The target is a ligand-binding domain-containing protein of the Lrp/AsnC family from the bacterium Asanoa, and the sequence shown may be only one domain of it. Members of this family are best known as bacterial transcriptional regulators.

Target sequence: MSGEVEAVVLVWLNHTKDAPCLEAYLARRPEVVDAWWVAADSDAVVRVRCQDMAALDGLVRGLRHHAGAGRTLTHLVLRPFDLHRSRSWHEPLGSHPVTTHVVATAAALH

The site is largely helical. Lys17, Asp18, Pro20, Cys21, Glu23, Ala24, Tyr25 and Arg28 form one stretch and Gly58, Leu59, Arg61, Gly62, His65 and His66 another, with loop residues Asn14, His15, Arg29, Ala67 and Gly68 around them. It is rich in basic side chains, with Asp18 and Glu23 as acidic exceptions. The binder is an antibody Fv, and its residues are numbered sequentially along each chain, VH and VL.

Starting design: VH: QVQLKQSGPGLVQPSQSLSITCTVSGFSLTDYDVHWVRQSPGKGLEWLGVIEYGGNKYYNTPFTSRLSINKDNSKSQVFFKMNSLQSNDTAIYYCARFSFTFTKESQYWGQGTLVTVSA VL: DILLTQSPVILSVSPGERVSFSCRASQSIKVYLHWYQQRTNGSPRLLIKYAEFLADGIPSRFSGSGSGTDFTLSINSVESEDIADYYCQQGKSDRFTFGAGTKLELK

Structure prediction before any mutation:
Amino acid sequence: MSGEVEAVVLVWLNHTKDAPCLEAYLARRPEVVDAWWVAADSDAVVRVRCQDMAALDGLVRGLRHHAGAGRTLTHLVLRPFDLHRSRSWHEPLGSHPVTTHVVATAAALH
Amino acid sequence: QVQLKQSGPGLVQPSQSLSITCTVSGFSLTDYDVHWVRQSPGKGLEWLGVIEYGGNKYYNTPFTSRLSINKDNSKSQVFFKMNSLQSNDTAIYYCARFSFTFTKESQYWGQGTLVTVSA
Amino acid sequence: DILLTQSPVILSVSPGERVSFSCRASQSIKVYLHWYQQRTNGSPRLLIKYAEFLADGIPSRFSGSGSGTDFTLSINSVESEDIADYYCQQGKSDRFTFGAGTKLELK
């Protein structure tokens, strides 16, 4: 029951032309919770929730073999912050950018 | 050096089952998906299904009730089975490793298996 | 299911002519369309990826264009080795779809 794994995977494409391939791959994977093209040395950040470590390994291998990823860097999520954010009305978050703090910046600190 | 070699019967009686084995070399079935496509004079190329490297399978909707794709990673073999064949199932059947990436650009197709369903 | 309609069914041309093949999708497939060539007695060969990008080893006389629902494959100067059947294939979903093909023949 508690074997579920959440991770943030940084993705570097081998070739910029592989962008559609990455997008198609991620769209087919139920483990993918969110994904973003980013302005960093990596090309994309992918947030995933997998049933176990074997499933996470399978997703990372699939990124490399089928989605055009030349390099990946996986950050396991140990525990999310509880940010206790208060909202006075029902969102969407479009009216001003609410900062979504992803673990992706930890790889860039290397 | 990547090869997909197909074996299986060429003549099948109506209502019988078709079995084709695709034996791969030059790559591991734990790393790559294998697709099945057939080609007939009336319908051209028709995608039948896939077995993914992780073992998940997806079948084209018209075939979900009679198609089964399995594999043995250690023997480098993919097994295609289709039940209840009729004359309109006469076709050349291919196994293939698709790629659409720019770094692993080549696609590899088996030699094809001509399957004739006798009238 | 996504239906791909190719036209025309047959193209007859002389060597050196420019030719275009049409593929129309029943709903938007963005750029997730690929083109294949199949010569007589041969396996299908990938020509164009993602509507516009040449596959490895494909001569520059081939080109592709389009997005959404309307796609075109072009050969700017047909050579005798280009005589084949041409298929489009959508890769947007995990259930691939092929068009019925266009036959290219010499006059």

Every structure and outcome here is computed, not measured: a change in binding means a change in how a structure prediction model rates the variant's interface. Each trial mutates the working design, the best found so far, and is compared with it.

Trial 1 combines the VH mutations Y32P and E52Q. In the starting design, Tyr32 in CDR-H1 lies against target His66, and Glu52 in CDR-H2 forms a salt bridge with target Arg29. The double mutant is predicted to bind much more weakly, so the working design is unchanged. The model does not place the variant reliably, which leaves no new contacts to read. A neutral Gln cannot pair with the charge of Arg29, which may be part of the cause.

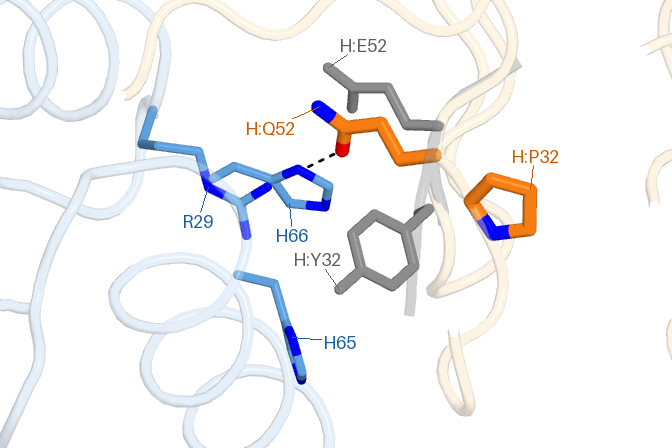
VH Y32P and E52Q near target Arg29, His65 and His66, with the old side chains in gray, the new ones in orange and the target's residues in blue. These views use one predicted model apiece and draw its polar contacts as dashes; the description keeps to bonds found in a majority of the models.

Trial 2 introduces Y50N and G91A in VL. Tyr50 in CDR-L2 rests on target Pro20 and Cys21, while the backbone of Gly91 in CDR-L3 hydrogen-bonds to target Arg28. Together the mutations are predicted to weaken binding greatly, and the working design stands. Again the pose is too uncertain to show what replaces the old contacts. Asn is smaller and more polar than Tyr, so it probably covers Pro20 and Cys21 poorly; the share due to G91A is unknown.

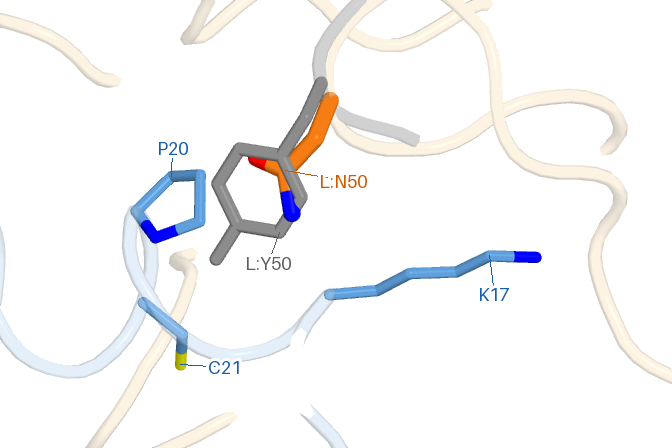
VL Y50N, laid onto the earlier design's pose, near target Lys17, Pro20 and Cys21.

Trial 3 makes three mutations: F102H and T103S in VH, and F53D in VL. Phe102 in CDR-H3 packs against target His15, Lys17 and Asp18, and its backbone hydrogen-bonds to Asp18. Thr103 touches target Asn14, and VL Phe53 covers target Lys17. The triple mutant is predicted to bind far more weakly and is set aside. No dependable arrangement emerges. Losing the large hydrophobic ring of Phe102 is one plausible reason, though the three mutations cannot be separated.

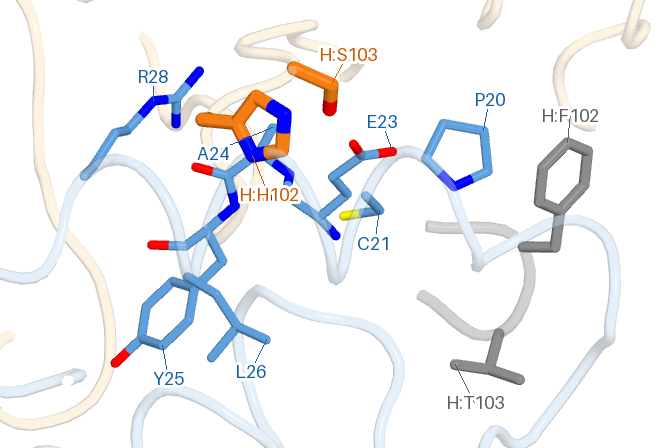
VH F102H and T103S, laid onto the earlier design's pose, near target Pro20, Cys21, Glu23, Ala24, Tyr25, Leu26 and Arg28.

Trial 4 joins VH E52R and T101N with VL Y32G. VH Glu52 pairs with target Arg29, and VH Thr101 sits on target Gly68. VL Tyr32 in CDR-L1 packs on target Pro20 and Ala24 and hydrogen-bonds to target Glu23. The combination is predicted to be a much weaker binder, leaving the working design as it was. Its pose is unreliable. E52R turns an attraction to Arg29 into a likely repulsion, but the other two mutations may contribute as well.

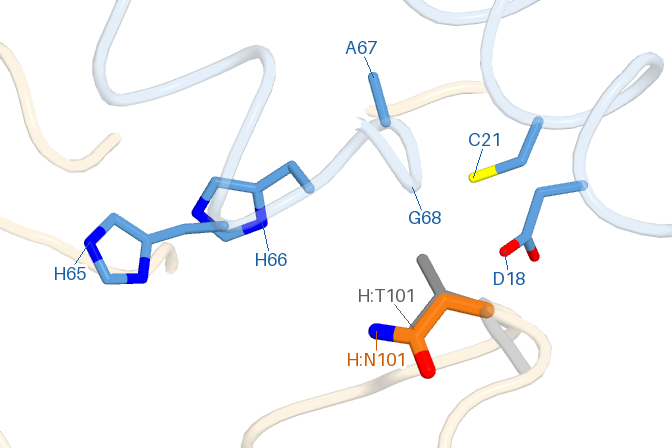
VH T101N, laid onto the earlier design's pose, near target Asp18, Cys21, His65, His66, Ala67 and Gly68.

Trial 5 places D31E and D33I in CDR-H1 of VH. Asp31 forms a salt bridge with target Arg61, packs on target His65 and hydrogen-bonds to His66 through its backbone; Asp33 packs on His66. Binding is predicted to be far weaker, and the working design does not change. The model gives no trustworthy contacts for the pair. D31E keeps the negative charge, whereas D33I replaces an acid beside a histidine with a greasy side chain, so the second may matter more, but this trial does not isolate it.

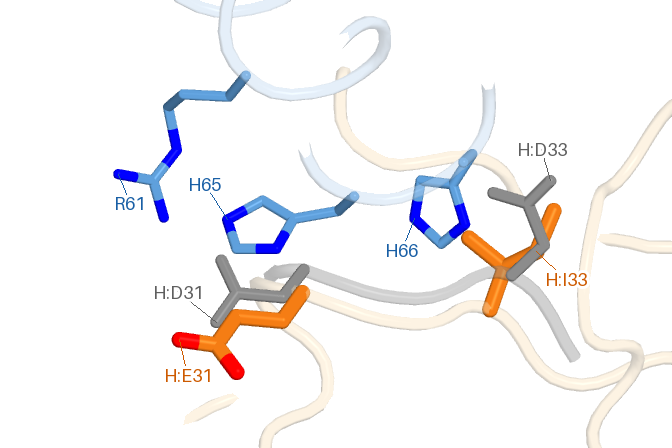
VH D31E and D33I near target Arg61, His65 and His66.

Trial 6 pairs G54T in CDR-H2 with E105Q in CDR-H3, both in VH. Neither original residue has a steady contact with the target. The double mutant is predicted to bind more tightly and becomes the working design. Thr54 and Gln105 make no steady contact either, so the interface does not explain the gain, nor does it say which mutation supplies it.

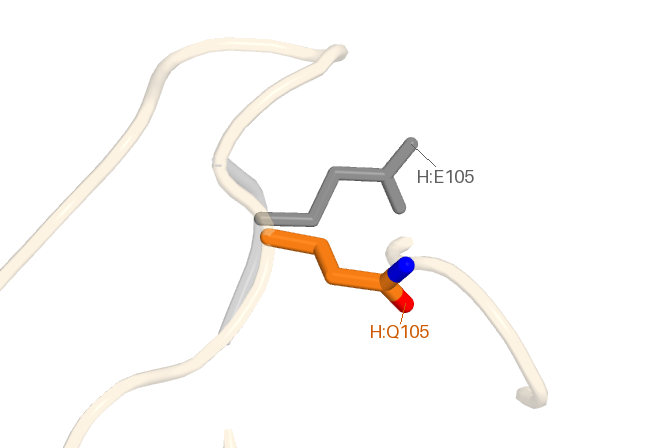
VH E105Q, with no target residue close enough to be drawn.

Trial 7 changes two tyrosines, through VH Y32T and VL Y32W. In the working design, VH Tyr32 now packs on both target His65 and His66 and hydrogen-bonds to His65; VL Tyr32 keeps its contacts with Pro20, Ala24 and Glu23. The variant is predicted to bind much more weakly and is not kept. VH Thr32 only grazes His66, and VH Phe102 loses target His15. VL Trp32 packs on Glu23 and Ala24 and hydrogen-bonds to the backbone of Pro20. The small Thr has no ring to cover the histidines, which may explain part of the loss.

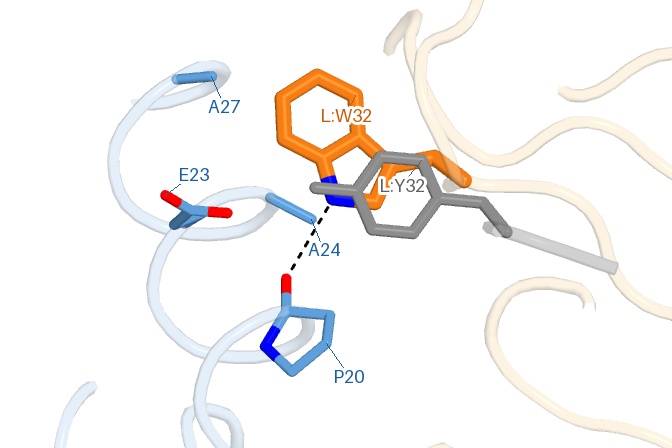
VL Y32W near target Pro20, Glu23, Ala24 and Ala27.

Trial 8 tests VH D33G together with VL Y32I. VH Asp33 packs on target His66, and VL Tyr32 holds Pro20, Ala24 and Glu23 as before. The pair is predicted to bind far more weakly, so the working design remains. No confident contacts replace the old ones. Ile is hydrophobic but lacks both the aromatic ring and the hydroxyl of Tyr, a likely handicap at this spot, while the loss of Asp33 may add to it.

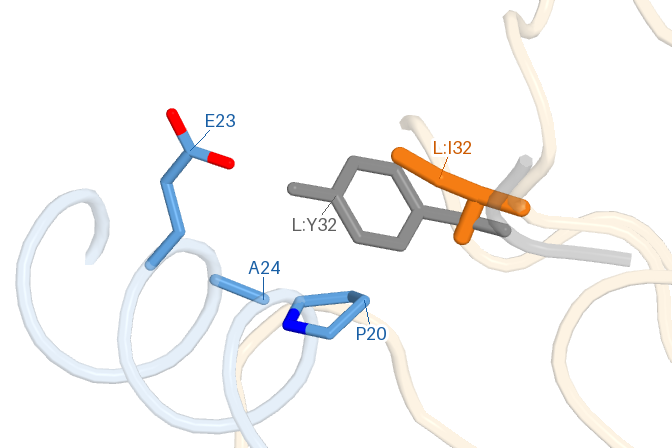
VL Y32I, laid onto the earlier design's pose, near target Pro20, Glu23 and Ala24.

Trial 9 alters three aromatic residues of VH: Y32F, Y53D and F102G. Tyr32 contacts His65 and His66. Tyr53 in CDR-H2 hydrogen-bonds to target Tyr25 and to the backbone of target Gly58, and packs on Gly58, Gly62 and His66. Phe102 packs on His15, Lys17 and Asp18. The predicted binding is much weaker, and the variant is dropped. Its contacts cannot be read with confidence. Y53D and F102G remove two rings at once, which probably costs more than Y32F, a mutation that keeps its ring.

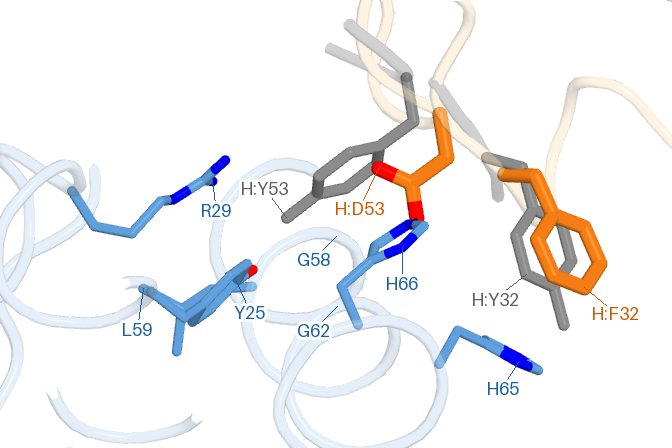
VH Y53D and Y32F near target Tyr25, Arg29, Gly58, Leu59, Gly62, His65 and His66.

Trial 10 unites VH K104L with VL F53W. Lys104 in CDR-H3 has no steady target contact, and Phe53 packs on target Lys17. The variant is predicted to bind far more weakly, and the working design carries on unaltered. The pose is not reliable. Because Trp preserves aromaticity over Lys17 and Lys104 touches nothing steadily, the contacts offer no ready explanation.

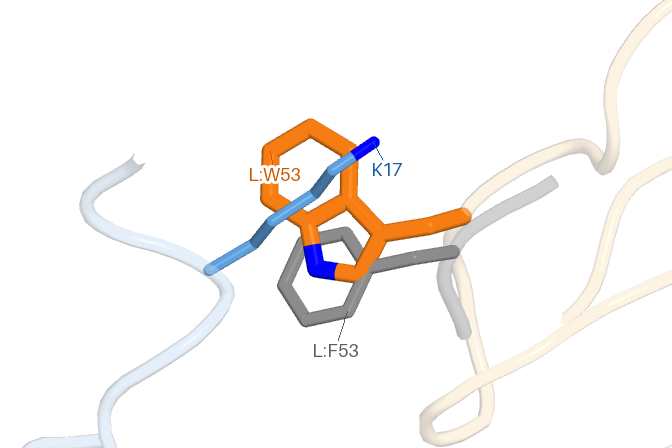
VL F53W near target Lys17.

Trial 11 makes F100Q and F102R in CDR-H3 of VH. Phe100 has only a marginal contact with target Asp18, while Phe102 packs on His15, Lys17 and Asp18. Binding is predicted to drop sharply, and the mutations are not retained. The model cannot settle where the new side chains go. Arg102 would bring a positive charge close to Lys17 in place of a hydrophobic ring, a probable disadvantage, although F100Q may also play a part.

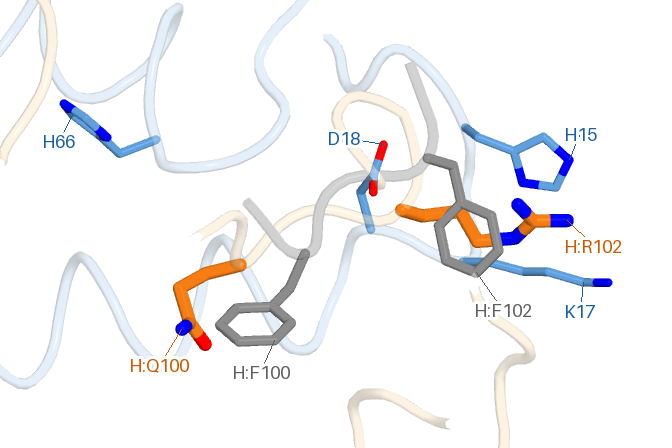
VH F102R and F100Q near target His15, Lys17, Asp18 and His66.

Trial 12 changes three VL residues, with Y32F, F53Q and D94N. Tyr32 packs on Pro20 and Ala24 and hydrogen-bonds to Glu23; Phe53 packs on Lys17; Asp94 in CDR-L3 packs on Arg28. The triple mutant is predicted to bind more tightly and becomes the working design. Phe32 packs on Pro20, Glu23 and Ala24, Gln53 hydrogen-bonds to the backbone of Lys17, and Asn94 stays on Arg28. VL Lys30 gains a salt bridge with Glu23. In VH, contacts from Asp33 to His66, Phe102 to Asp18 and Thr103 to Asn14 disappear. Polar Gln may suit the rim around Lys17, but the gain belongs to the set.

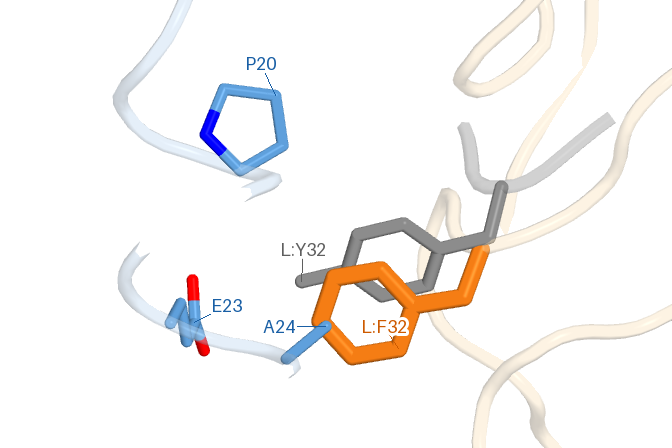
VL Y32F near target Pro20, Glu23 and Ala24.

Trial 13 combines VH Y53F with VL V31T. Tyr53 makes its two hydrogen bonds, to Tyr25 and the Gly58 backbone, and packs on Gly58, Gly62 and His66; Val31 lightly touches Pro20. Predicted binding is about the same, so the working design is retained. Phe53 loses the hydrogen bonds but packs on Gly58, Arg61, Gly62 and His66, while Thr31 behaves like Val31. VH Tyr32 no longer packs on His65. The ring of residue 53 appears to matter more than its hydroxyl.

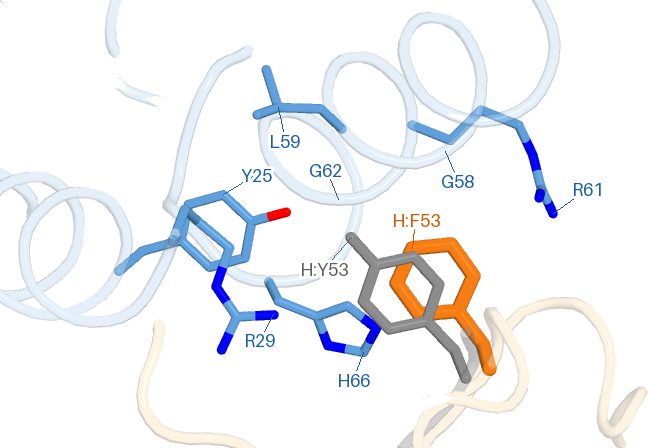
VH Y53F near target Tyr25, Arg29, Gly58, Leu59, Arg61, Gly62 and His66.

Trial 14 puts D31Q in VH and Y50W in VL. Asp31 carries the salt bridge with Arg61 as well as its contacts with His65 and His66; Tyr50 covers Pro20 and Cys21. The outcome is predicted to be nearly level, and the working design stays. Gln31 gives up the salt bridge but hydrogen-bonds to His65, and its backbone still reaches His66. Trp50 packs on Pro20, Cys21 and also Ala24. Elsewhere, VH Tyr53 gains a hydrogen bond to the Gly62 backbone and VH Thr101 loses Gly68. New contacts may offset the lost charge pair.

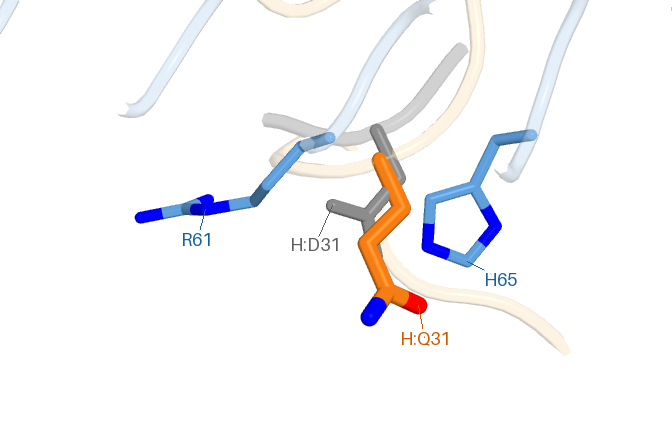
VH D31Q near target Arg61 and His65.

Trial 15 brings together VH K104D and VL S93T. Lys104 has no steady contact with the target, and Ser93 in CDR-L3 only brushes Arg28. The pair is predicted to bind more tightly and is carried forward as the working design. Asp104 still makes no steady contact, and Thr93 touches Arg28 as lightly as Ser93. VH Thr103 regains Asn14, whereas VH Tyr32 loses His65. These small shifts do not account clearly for the improvement or divide it between the two mutations.

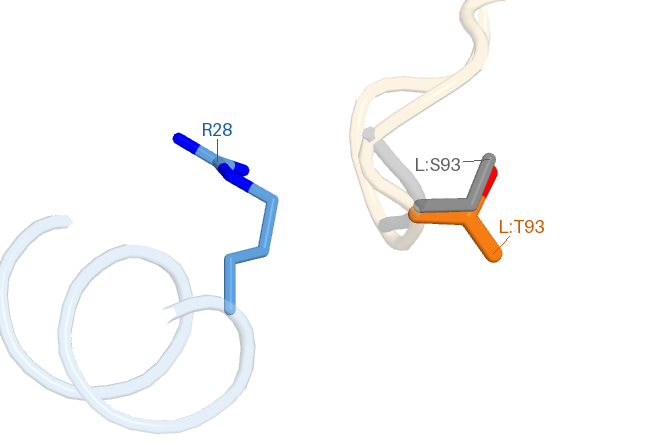
VL S93T near target Arg28.

Trial 16 applies F102Y and T103E in CDR-H3 of VH. Phe102 packs on His15 and Lys17, with its backbone hydrogen-bonded to Asp18; Thr103 packs on Asn14. Predicted binding hardly moves, and the working design is kept. Tyr102 reproduces all the contacts of Phe102, while Glu103 touches Asn14 only faintly. Phe and Tyr share an aromatic ring, which is probably what position 102 needs.

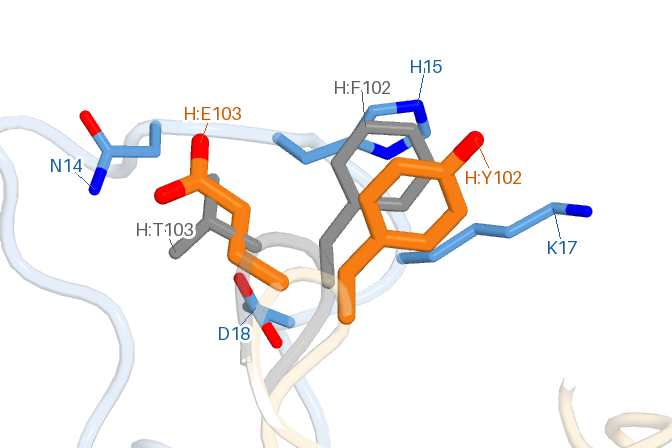
VH F102Y and T103E near target Asn14, His15, Lys17 and Asp18.

Trial 17 carries Y53F and F102Y in VH, and E52S in VL. VH Tyr53 and Phe102 hold the contacts already described; VL Glu52, unlike its VH namesake, has no steady target contact. The triple mutant is predicted to bind about equally well, and the working design does not change. Phe53 keeps Gly58, Gly62 and His66 without the hydrogen bonds, Tyr102 matches Phe102, and VL Ser52 remains without a steady contact. Both key rings survive, which fits the level result.

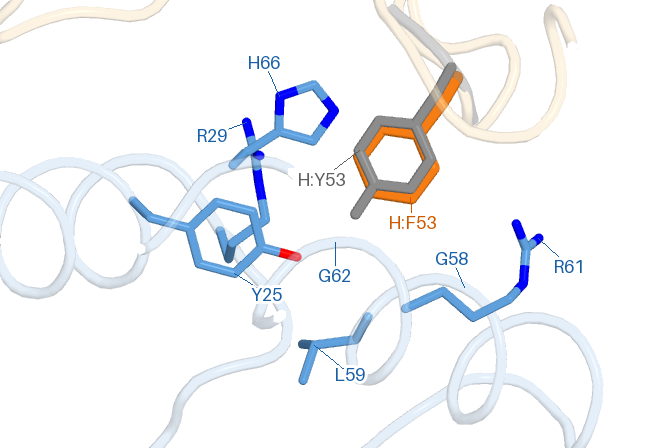
VH Y53F near target Tyr25, Arg29, Gly58, Leu59, Arg61, Gly62 and His66.

Trial 18 sets Y53P beside F102Y, both in VH. Tyr53 supplies its hydrogen bonds and its packing on Gly58, Gly62 and His66, and Phe102 holds His15, Lys17 and Asp18. This variant is predicted to bind more weakly, and the working design stands. Pro53 has no steady target contact, while Tyr102 keeps those of Phe102. In VH, Tyr32 gains His65 and Asp33 gains His66, but the backbone hydrogen bonds of Thr30 to Arg61 and Asp31 to His66 are lost, as is Thr103's contact with Asn14. Since F102Y is neutral in two other combinations, the missing ring at position 53 is the likelier cause.

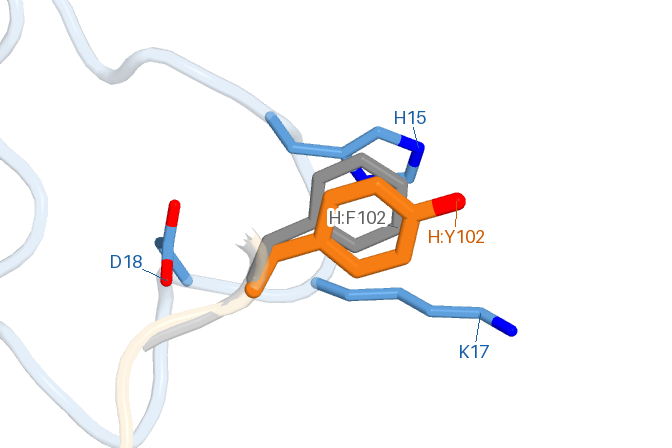
VH F102Y near target His15, Lys17 and Asp18.

The best design overall is therefore the one reached in trial 15. It carries G54T, K104D and E105Q in VH and Y32F, F53Q, S93T and D94N in VL, and it is predicted to bind far more tightly than the starting design.

Final design: VH: QVQLKQSGPGLVQPSQSLSITCTVSGFSLTDYDVHWVRQSPGKGLEWLGVIEYTGNKYYNTPFTSRLSINKDNSKSQVFFKMNSLQSNDTAIYYCARFSFTFTDQSQYWGQGTLVTVSA VL: DILLTQSPVILSVSPGERVSFSCRASQSIKVFLHWYQQRTNGSPRLLIKYAEQLADGIPSRFSGSGSGTDFTLSINSVESEDIADYYCQQGKTNRFTFGAGTKLELK

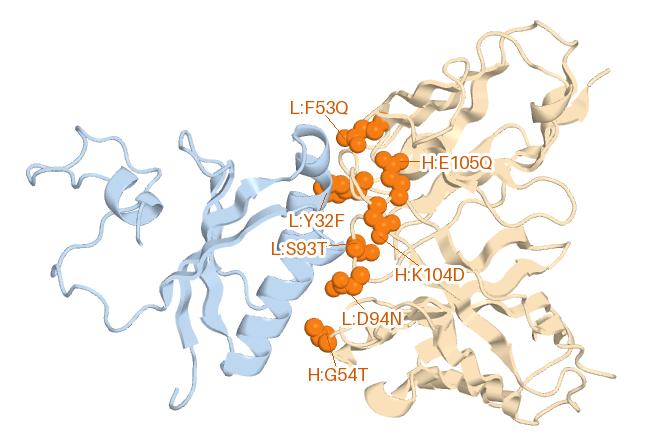
The whole final complex, with the target in pale blue, the binder in pale orange and the side chains that differ from the start as orange spheres.

What this target wants from a binder, as far as the predictions show, is aromatic side chains set among well-placed charges. VH position 53 favors a ring over Gly58, Gly62 and His66: Phe serves about as well as Tyr, whereas Pro is probably harmful and Asp appears only in a much weaker combination. VH position 102 likewise accepts Phe or Tyr against His15 and Lys17, while His, Gly and Arg all occur in failing sets. On VL, position 50 tolerates Tyr or Trp over Pro20 and Cys21, and position 32 seems to favor Phe or Tyr beside Pro20 and Ala24; Gly, Ile and the larger Trp fare badly there, though always with other mutations.

Among the charges, Glu at VH position 52 faces Arg29, and both replacements, Gln and Arg, belong to much weaker variants, so keeping the acid is the prudent choice. The Asp31 pairing with Arg61 looks less essential, since Gln is tolerated alongside VL Y50W. Asp33 and Tyr32 of VH are best left alone, although no trial isolates either. VL position 53 can take polar Gln near Lys17, and VH positions 54, 104 and 105 can improve the prediction without steady target contacts, for reasons the modelled interface does not reveal. The predictions thus favor preserving the aromatic contacts and the acid facing Arg29, avoiding small or positively charged replacements there, and looking for gains at the edges of the interface.